# An antibody Fv against the hydrogenase chaperone HypC/HupF

A methionine on one of the target's strands lay at the heart of this site, met by side chains from both the heavy and the light chain of the antibody. The target was the hydrogenase assembly chaperone HypC/HupF from Actinomycetes, and the binder was an Fv of 228 residues. All structures and binding outcomes here were computer predictions, and none was measured.

Target sequence: MCVGVPCKILSIAPGVMPMGRIDVAGHVQDACMAYVPEAQVGDYVLIQNGFAMNLLTPEEAQDSLDTWRELGMIS

Starting design: VH: EVQLVESGGGLVQPGGSLRLSCAASGFTFSEYSMNWVRQAPGKGLEWVSWISTTSGIIYYADSVKGRFTISRDNAKNSLSLQMNSLRDEDTAVYYCARSDWIDDTLVMDVWGQGTTVTVSS VL: DIQMTQSPSSVSASVGDRVTITCRASQGIRKGLAWYQQKPGKAPKFLIYAASSLVSGVPSRFSGSGSGTDFTLTISSLQPEDFATYYCLQYWDMKQTFGGGTKVEIK

A model of the two together, with the target as the first chain:
Amino acid sequence: MCVGVPCKILSIAPGVMPMGRIDVAGHVQDACMAYVPEAQVGDYVLIQNGFAMNLLTPEEAQDSLDTWRELGMIS
Amino acid sequence: EVQLVESGGGLVQPGGSLRLSCAASGFTFSEYSMNWVRQAPGKGLEWVSWISTTSGIIYYADSVKGRFTISRDNAKNSLSLQMNSLRDEDTAVYYCARSDWIDDTLVMDVWGQGTTVTVSS
Amino acid sequence: DIQMTQSPSSVSASVGDRVTITCRASQGIRKGLAWYQQKPGKAPKFLIYAASSLVSGVPSRFSGSGSGTDFTLTISSLQPEDFATYYCLQYWDMKQTFGGGTKVEIK
């Protein structure tokens, strides 16, 4: 259900509700990492309502980013 | 310089309402999660609430849940706390505090000077 | 919720003394603990994060240790500007909780 731009994980803070520092098209946001416990710093995820969802493979992330660039929606 | 300035404190009767504001400057407000922390006269610090960068995730202390509402306006660099159904035990200095990513931790690093709320008959 | 028990509630000490303050968590919080210093009428000042990591600009006489449930803040040689109230904070749970505070007083 996630149709957004792939977001790069910059940092993960462990805890009861693990939080991530996420790069969303050049802007930093917080996201809860509870649904992607396997995700690591440098991975790409989609964000929905403040939650990281859908851990992407490197190929999936690159293909998606290339599409967003072709549409002029990111640089 | 990073700066947080609270306002909106005052005297209010039990059962009343009050809205606190926190004006942020010197940093990209939308990139930091925010907290309210309070301190009753002569007492220790009590965390009240936290809100994520985009307001997608919010937490409250049990003592205020259902009565207080944290919100933020990233376009105006402001944090707010709407306090309803106020009680005598809500009398305190209220601080806003920024949470910062330091290494792999998310922790409060910068605090405002506080605004005083007095709930008294 | 995670409860933080801080002790002692106060300590009288002289300049140059070694002061030790402890916090105990009601459940394991790994290194999700911070220390703050507060002087009367002022906002808290951030000292230590991740149990033992010193915030930039904080004097090296401050140190923190511990993991899990038992944590310590140590001031190796107390200075006049260190008389204050000290608080621990657990941030392992987003519903953060402070210890009750330790007031460090002259004598």
């Amino acid at each position: 259900m996630c149709v957004g731009v792939p977001c790069k994980i910059l940092s993960i803070a462990p805890g009861v509700m693990p939080m991530g520092r996420i790069d969303v098209a050049g802007h930093v946001q917080d996201a809860c990492m509870a649904y992607v416990p396997e995700a690591q710093v440098g991975d790409y995820v989609l964000i929905q309502n403040g939650f990281a969802m859908n851990l992407l493979t490197p190929e999936e992330a690159q293909d998606s980013l290339d599409t967003w660039r072709e549409l002029g929606m990111i640089s | 310089e990073v700066q947080l300035v609270e306002s909106g404190g005052g005297l209010v009767q039990p059962g009343g309402s009050l809205r606190l504001s926190c004006a942020a400057s010197g940093f990209t407000f939308s990139e930091y999660s925010m907290n309210w922390v309070r301190q009753a006269p002569g007492k220790g610090l009590e965390w009240v609430s936290w809100i994520s960068t985009t307001s997608g995730i919010i937490y409250y202390a049990d003592s205020v849940k259902g009565r207080f509402t944290i919100s933020r306006d990233n376009a105006k660099n402001s944090l707010s706390l709407q306090m309803n159904s106020l009680r005598d035990e809500d009398t305190a200095v209220y601080y806003c505090a920024r949470s910062d990513w330091i290494d792999d931790t998310l922790v409060m690093d910068v605090w405002g000077q506080g605004t005083t709320v007095t709930v008294s008959s | 919720d995670i409860q933080m028990t801080q002790s002692p509630s106060s300590v009288s000490a002289s300049v140059g003394d070694r002061v030790t303050i402890t916090c105990r968590a009601s459940q394991g919080i790994r290194k999700g603990l911070a220390w703050y210093q507060q002087k009367p009428g002022k906002a808290p000042k951030f000292l230590i994060y991740a149990a033992s990591s010193l915030v930039s600009g904080v004097p090296s006489r401050f140190s923190g240790s511990g993991s899990g449930t038992d944590f310590t803040l140590t001031i190796s040689s107390l200075q006049p500007e260190d008389f204050a109230t000290y608080y621990c904070l657990q941030y392992w749970d987003m519903k953060q909780t402070f210890g009750g505070g330790t007031k460090v007083e002259i004598k």

Numbering ran sequentially along each chain, with no antibody scheme applied. In the starting model, that methionine, target M19, was contacted by heavy W50, W101 and L106 and by light M94. CDR-H1 and CDR-H2 met the target strand from V28 to C32, with heavy S33 and T53 hydrogen bonding to target D30, as did heavy W101 of CDR-H3. CDR-L3 lay along the target loop from P14 to V16. Each variant was made from, and compared with, the best design up to that point, called the parent.

## Around target D30

The first variant combined heavy S33->R, W101->M and T105->L with light D93->F, and the set seemed highly unfavorable to predicted binding. In the parent, heavy S33 and W101 had hydrogen bonded to target D30, with the tryptophan also covering target S11, A13 and M19 to R21. Heavy T105 had grazed target A13, and light D93 had rested against target V16. The variant could not be placed reliably on the target, and no single replacement could be blamed.

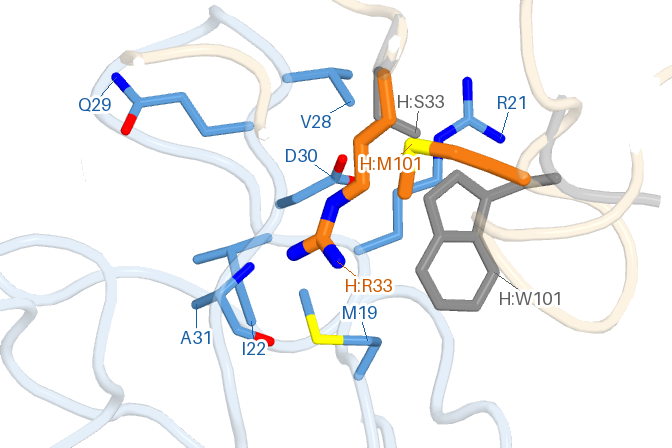
Heavy W101->M and S33->R laid onto the parent's pose near target M19, R21 and D30, with old side chains in gray, new ones in orange and target residues in blue. In every panel, a dashed line is a polar contact in that particular model; some don't hold up in repeat predictions, and the text doesn't count them.

## The target loops at N49 and P14 to V16

Heavy G56->F appeared to improve predicted binding greatly, and this variant became the parent. The glycine, in CDR-H2, had only brushed target N49, whereas the phenylalanine lay against target N49 and G50. The gain could have come from covering more of that loop, or from stiffening CDR-H2 by removing a flexible glycine.

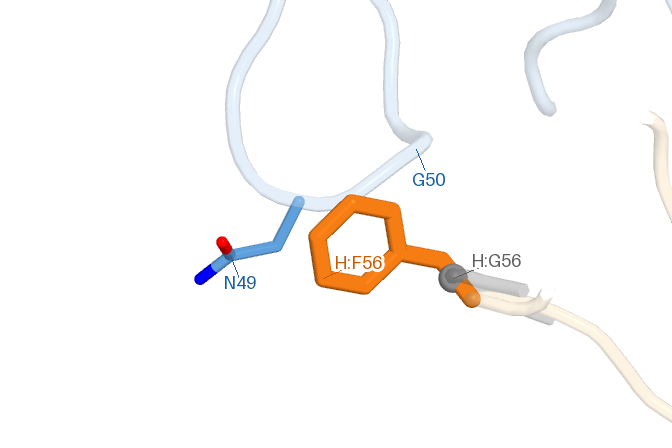
Heavy G56->F beside target N49 and G50.

After light D93->L, the binder was predicted to hold the target far more loosely than the parent did. The aspartate, in CDR-L3, had leaned on target V16, and with leucine no dependable complex emerged. Leucine would ordinarily suit a valine neighbor, so that contact did not explain the loss. The aspartate may have helped to shape its own loop.

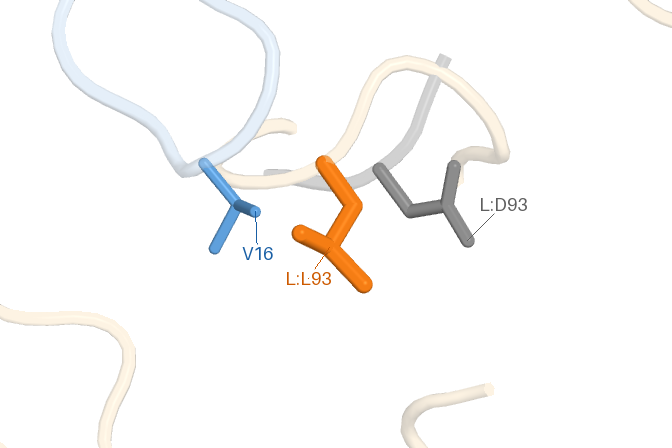
Light D93->L beside target V16.

With heavy F56->T, the modelled binder appeared to bind about as tightly, and the parent was kept. Threonine still sat against target N49 but gave up the contact with target G50, which suggested that the reach of the aromatic ring was dispensable.

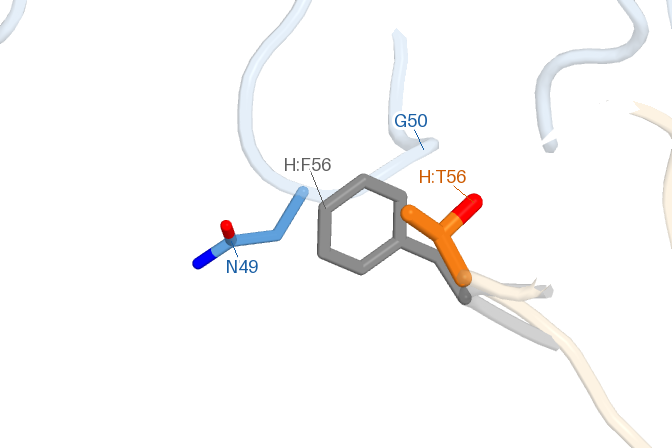
Heavy F56->T beside target N49 and G50.

Heavy F56->S, when placed in the parent, likewise seemed inconsequential for predicted binding, and phenylalanine stayed. Serine only skimmed target N49 and G50, yet did about as well as the ring that had covered them. Since phenylalanine, threonine and serine fared alike, the earlier gain probably owed more to the removal of glycine than to buried surface.

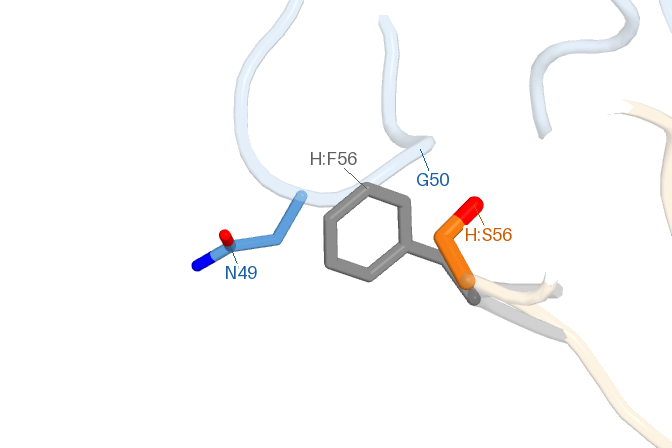
Heavy F56->S beside target N49 and G50.

Heavy T105->K appeared to impair computed binding and was not kept. The threonine, in CDR-H3, had made only glancing contact with target A13. Lysine reached target P14, lying against it and hydrogen bonding to its backbone. Elsewhere, however, heavy W101 lost target I12, light W92 lost its backbone hydrogen bond with target V16, and light D93 came away from that valine. The long side chain seemed to have made its new contacts at the cost of unsettling more useful ones.

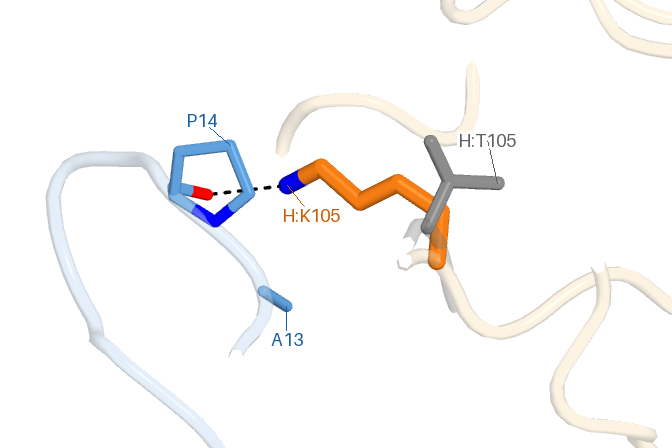
Heavy T105->K beside target A13 and P14.

## The strands carrying target M19 and D30

After heavy S52->K, the binder's predicted hold on the target was far looser than the parent's. The small CDR-H2 serine had sat just within reach of target D30, and the lysine variant had no trustworthy bound arrangement. Lysine can pair with aspartate, but there was probably too little room for it here.

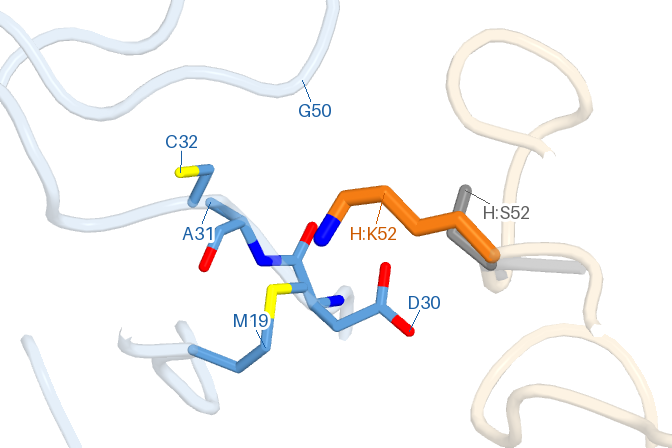
Heavy S52->K laid onto the parent's pose near target M19, D30 and C32.

With heavy W101->F, the binder was predicted to bind far more tightly, and this variant became the parent. The tryptophan had spanned target S11 to A13 and M19 to R21, although its initial hydrogen bond to target D30 was already absent from the parent. Phenylalanine kept target A13 and M19 to R21 while releasing S11 and I12, and heavy I57 and Y59 gained contact with target M17. A smaller ring may have preserved the flat hydrophobic cover over the strand while letting CDR-H2 settle closer.

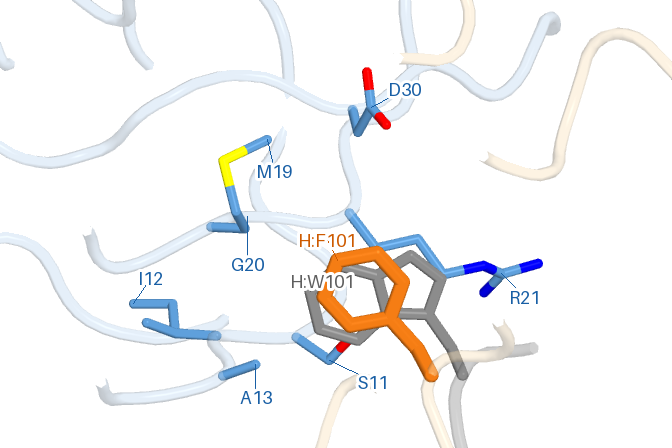
Heavy W101->F among target S11 to A13, M19 to R21 and D30.

Heavy S30->D, S33->T, F56->R and D103->N, placed together in the parent, seemed strongly unfavorable to modelled binding. Heavy S30, S33 and D103 had made faint contact with target V28, D30 and S11, respectively, while heavy F56 had covered target N49 and G50. No reliable complex was obtained, and the cause could not be assigned. The tolerance of heavy position 56 for small neutral residues did not necessarily extend to arginine.

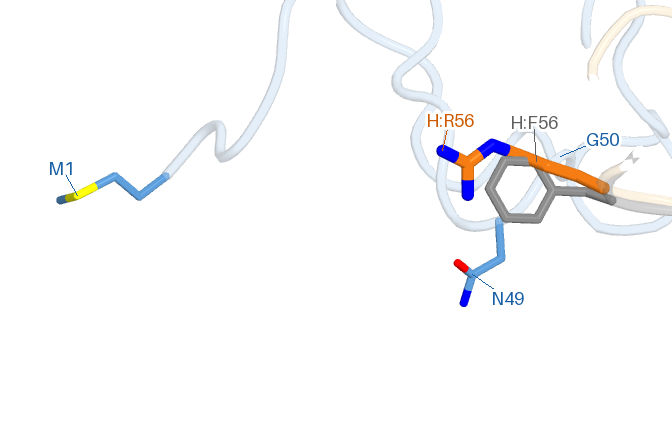
Heavy F56->R near target M1, N49 and G50.

Heavy F101->Q appeared to impair predicted binding severely. The ring had lain across target A13 and M19 to R21, and with glutamine the binder's position became uncertain. A flexible polar amide was presumably a poor match for a surface formed by alanine, methionine, glycine backbone and the aliphatic stem of arginine.

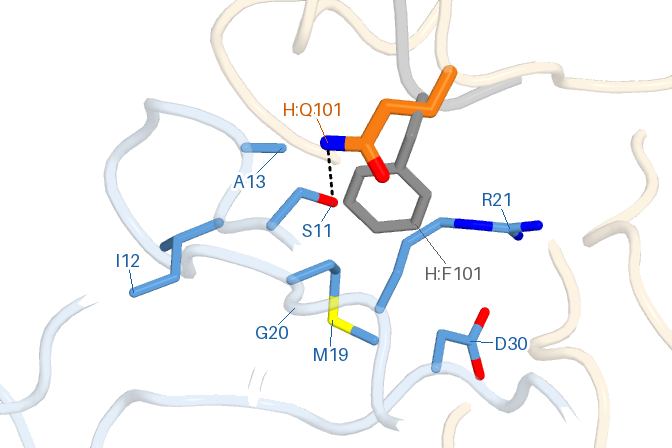
Heavy F101->Q among target A13, M19, G20 and R21.

## The stretch from target S11 to V16

After light W92->L, the binder was expected to hold on far more loosely than the parent. The CDR-L3 tryptophan had lain over target P14 and G15 while its backbone hydrogen bonded to that of target V16. The leucine variant could not be docked with any certainty. Proline and glycine offer a good seat for a broad aromatic face, which may also have kept the two backbones aligned.

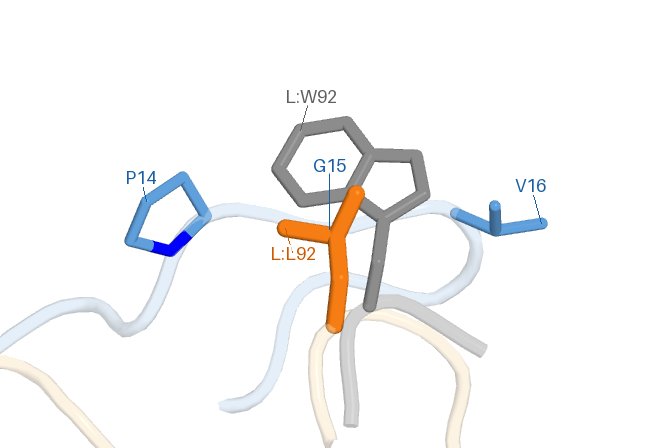
Light W92->L beside target P14, G15 and V16.

With heavy D104->E, the binder appeared to bind about as tightly in the prediction, and the parent stood. The aspartate had skirted target I12, A13 and P14, and glutamate did the same while just reaching target S11. Keeping the charge and adding one methylene apparently mattered little at this loosely engaged part of CDR-H3.

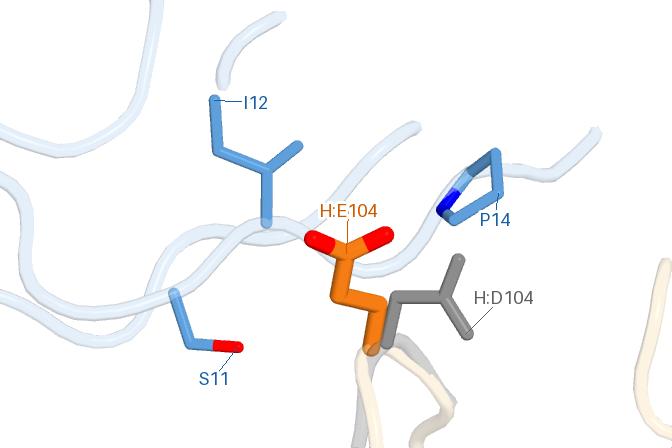
Heavy D104->E near target S11, I12 and P14.

## Target M19 and its surroundings

Heavy I57->L seemed inconsequential for computed binding and was not adopted from this variant. The CDR-H2 isoleucine had contacted target M17, C32 and F51. Leucine kept the last two and exchanged target M17 for M19, apparently an even trade between similar hydrophobic contacts.

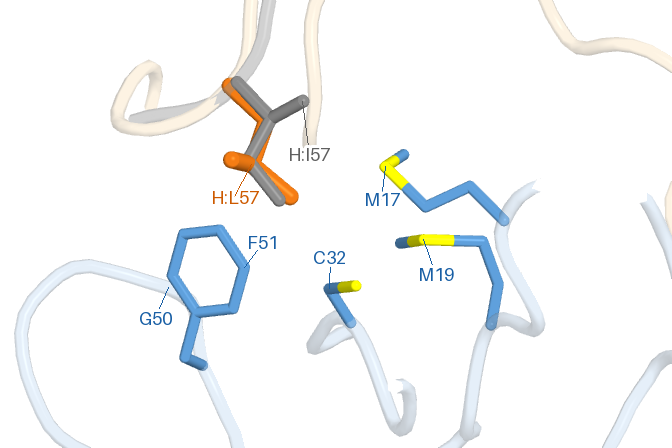
Heavy I57->L among target M17, M19, C32 and F51.

Heavy L106->F appeared to weaken predicted binding drastically. The CDR-H3 leucine had pressed against target M19, and the phenylalanine variant yielded no credible complex. Because heavy W50 and F101 also bordered that methionine, a larger and stiffer side chain may have overfilled the space.

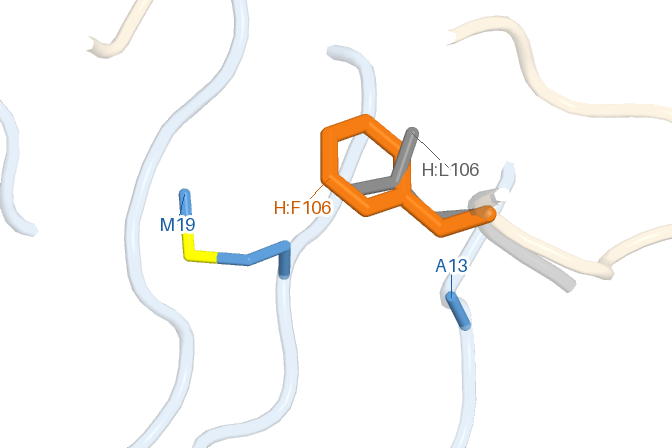
Heavy L106->F beside target A13 and M19.

After heavy E31->R, S52->K, F101->L and T105->V, the modelled binder held the target far more loosely than the parent did. Heavy E31 had rested on target V28 and heavy F101 on the patch around target M19, while heavy S52 and T105 had lightly met target D30 and A13. The new contacts could not be read with confidence. Heavy S52->K had been very damaging alone in an earlier parent and might have sufficed, though the others could have contributed.

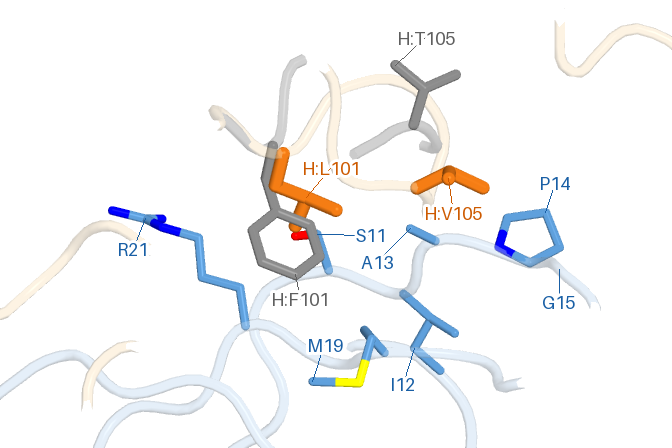
Heavy F101->L and T105->V laid onto the parent's pose near target A13, P14, M19 and R21.

With heavy T53->R, the binder was predicted to bind far less tightly. This CDR-H2 threonine had fitted against target Q29 and D30, with hydrogen bonds to D30 that involved backbone and side chain on both partners. The arginine variant had no well-defined placement. Despite its complementary charge, arginine was probably too long to reproduce the close-range bonding of a short hydroxyl side chain.

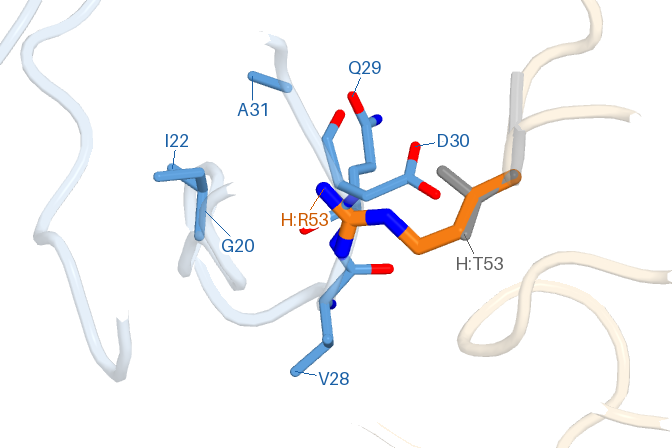
Heavy T53->R laid onto the parent's pose near target V28, Q29 and D30.

Heavy F101->L, placed alone in the parent, seemed very unfavorable to predicted binding. Where phenylalanine had covered target A13 and M19 to R21, leucine left the complex unresolved. Hydrophobicity alone therefore looked insufficient. Taken with the tryptophan and glutamine results, this pointed to a preference for a flat aromatic ring of moderate size.

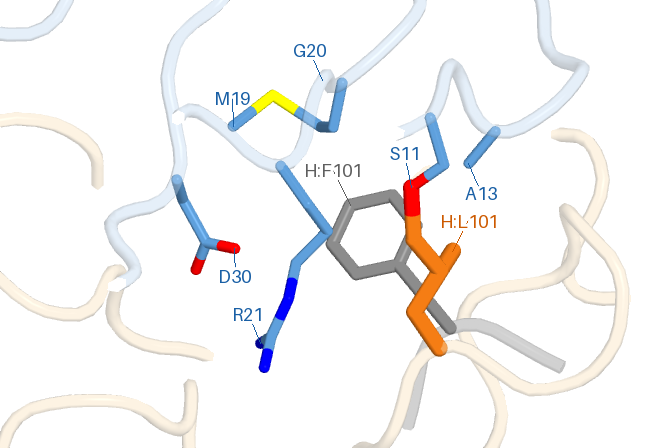
Heavy F101->L among target A13, M19, G20 and R21.

Heavy I57->L and T105->N together with light G32->S and M94->P appeared to improve predicted binding, and all four were carried forward. Heavy L57 again exchanged target M17 for M19, and heavy N105 grazed target A13 as threonine had. Light S32, in CDR-L1, just reached target P14, where glycine had made no steady contact. Light P94 nestled against target V16 and M17, whereas methionine had only brushed M17.

Elsewhere, heavy F101 gained contact with target S11, heavy D104 formed hydrogen bonds to target S11 and the backbone of target I12, and heavy Y59 lost target M17. Proline may have braced CDR-L3 against the target loop, but the gain belonged to the set. Only heavy I57->L had been tried alone, with little effect.

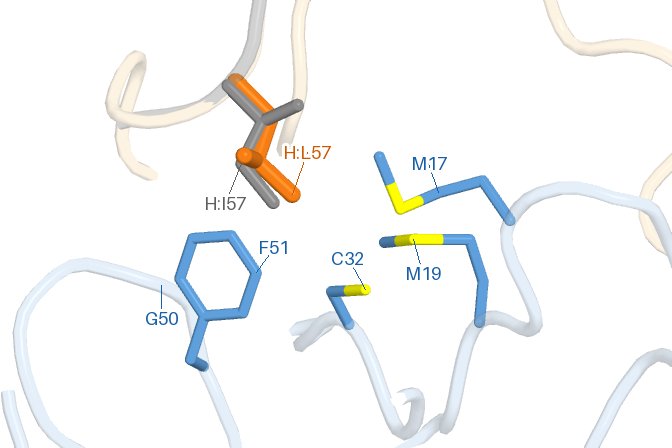
Heavy I57->L, from the combined variant, among target M17, M19, C32 and F51.

## The whole interface

That variant was the best design overall. It differed from the start by heavy G56->F, I57->L, W101->F and T105->N and by light G32->S and M94->P. It was predicted to bind far better than the starting design, and its interface was modelled with confidence.

Final design: VH: EVQLVESGGGLVQPGGSLRLSCAASGFTFSEYSMNWVRQAPGKGLEWVSWISTTSFLIYYADSVKGRFTISRDNAKNSLSLQMNSLRDEDTAVYYCARSDFIDDNLVMDVWGQGTTVTVSS VL: DIQMTQSPSSVSASVGDRVTITCRASQGIRKSLAWYQQKPGKAPKFLIYAASSLVSGVPSRFSGSGSGTDFTLTISSLQPEDFATYYCLQYWDPKQTFGGGTKVEIK

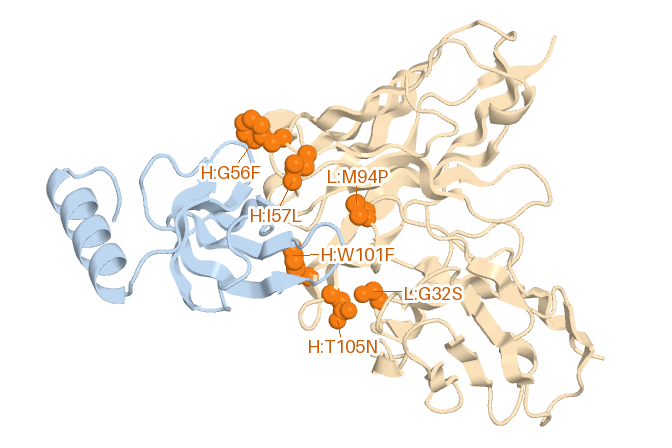
The whole final complex, with the target in pale blue, the binder in pale orange and the side chains that differed from the start as orange spheres.

The predictions favored a closely fitted hydrophobic cluster around target M19, made of heavy W50, L57, F101 and L106. Heavy position 101 did best with phenylalanine, far ahead of tryptophan, leucine or glutamine. Heavy position 106 preferred leucine to phenylalanine, while heavy position 57 accepted either isoleucine or leucine.

Around that core, they favored small hydroxyl residues at heavy positions 52 and 53, facing target D30, and a neutral side chain in place of glycine at heavy position 56, facing target N49. The target loop from P14 to M17 was best served by an aromatic light W92 and an acidic light D93, joined by light P94 in the best combination. At the edge by target S11, heavy position 104 tolerated either acidic residue when tested.

The predictions argued against long basic side chains at heavy positions 52, 53 and 105, against extra bulk at heavy position 106, and against giving up the rings at heavy position 101 and light position 92. At this site they rewarded size and shape more than added hydrophobicity or an opposite charge.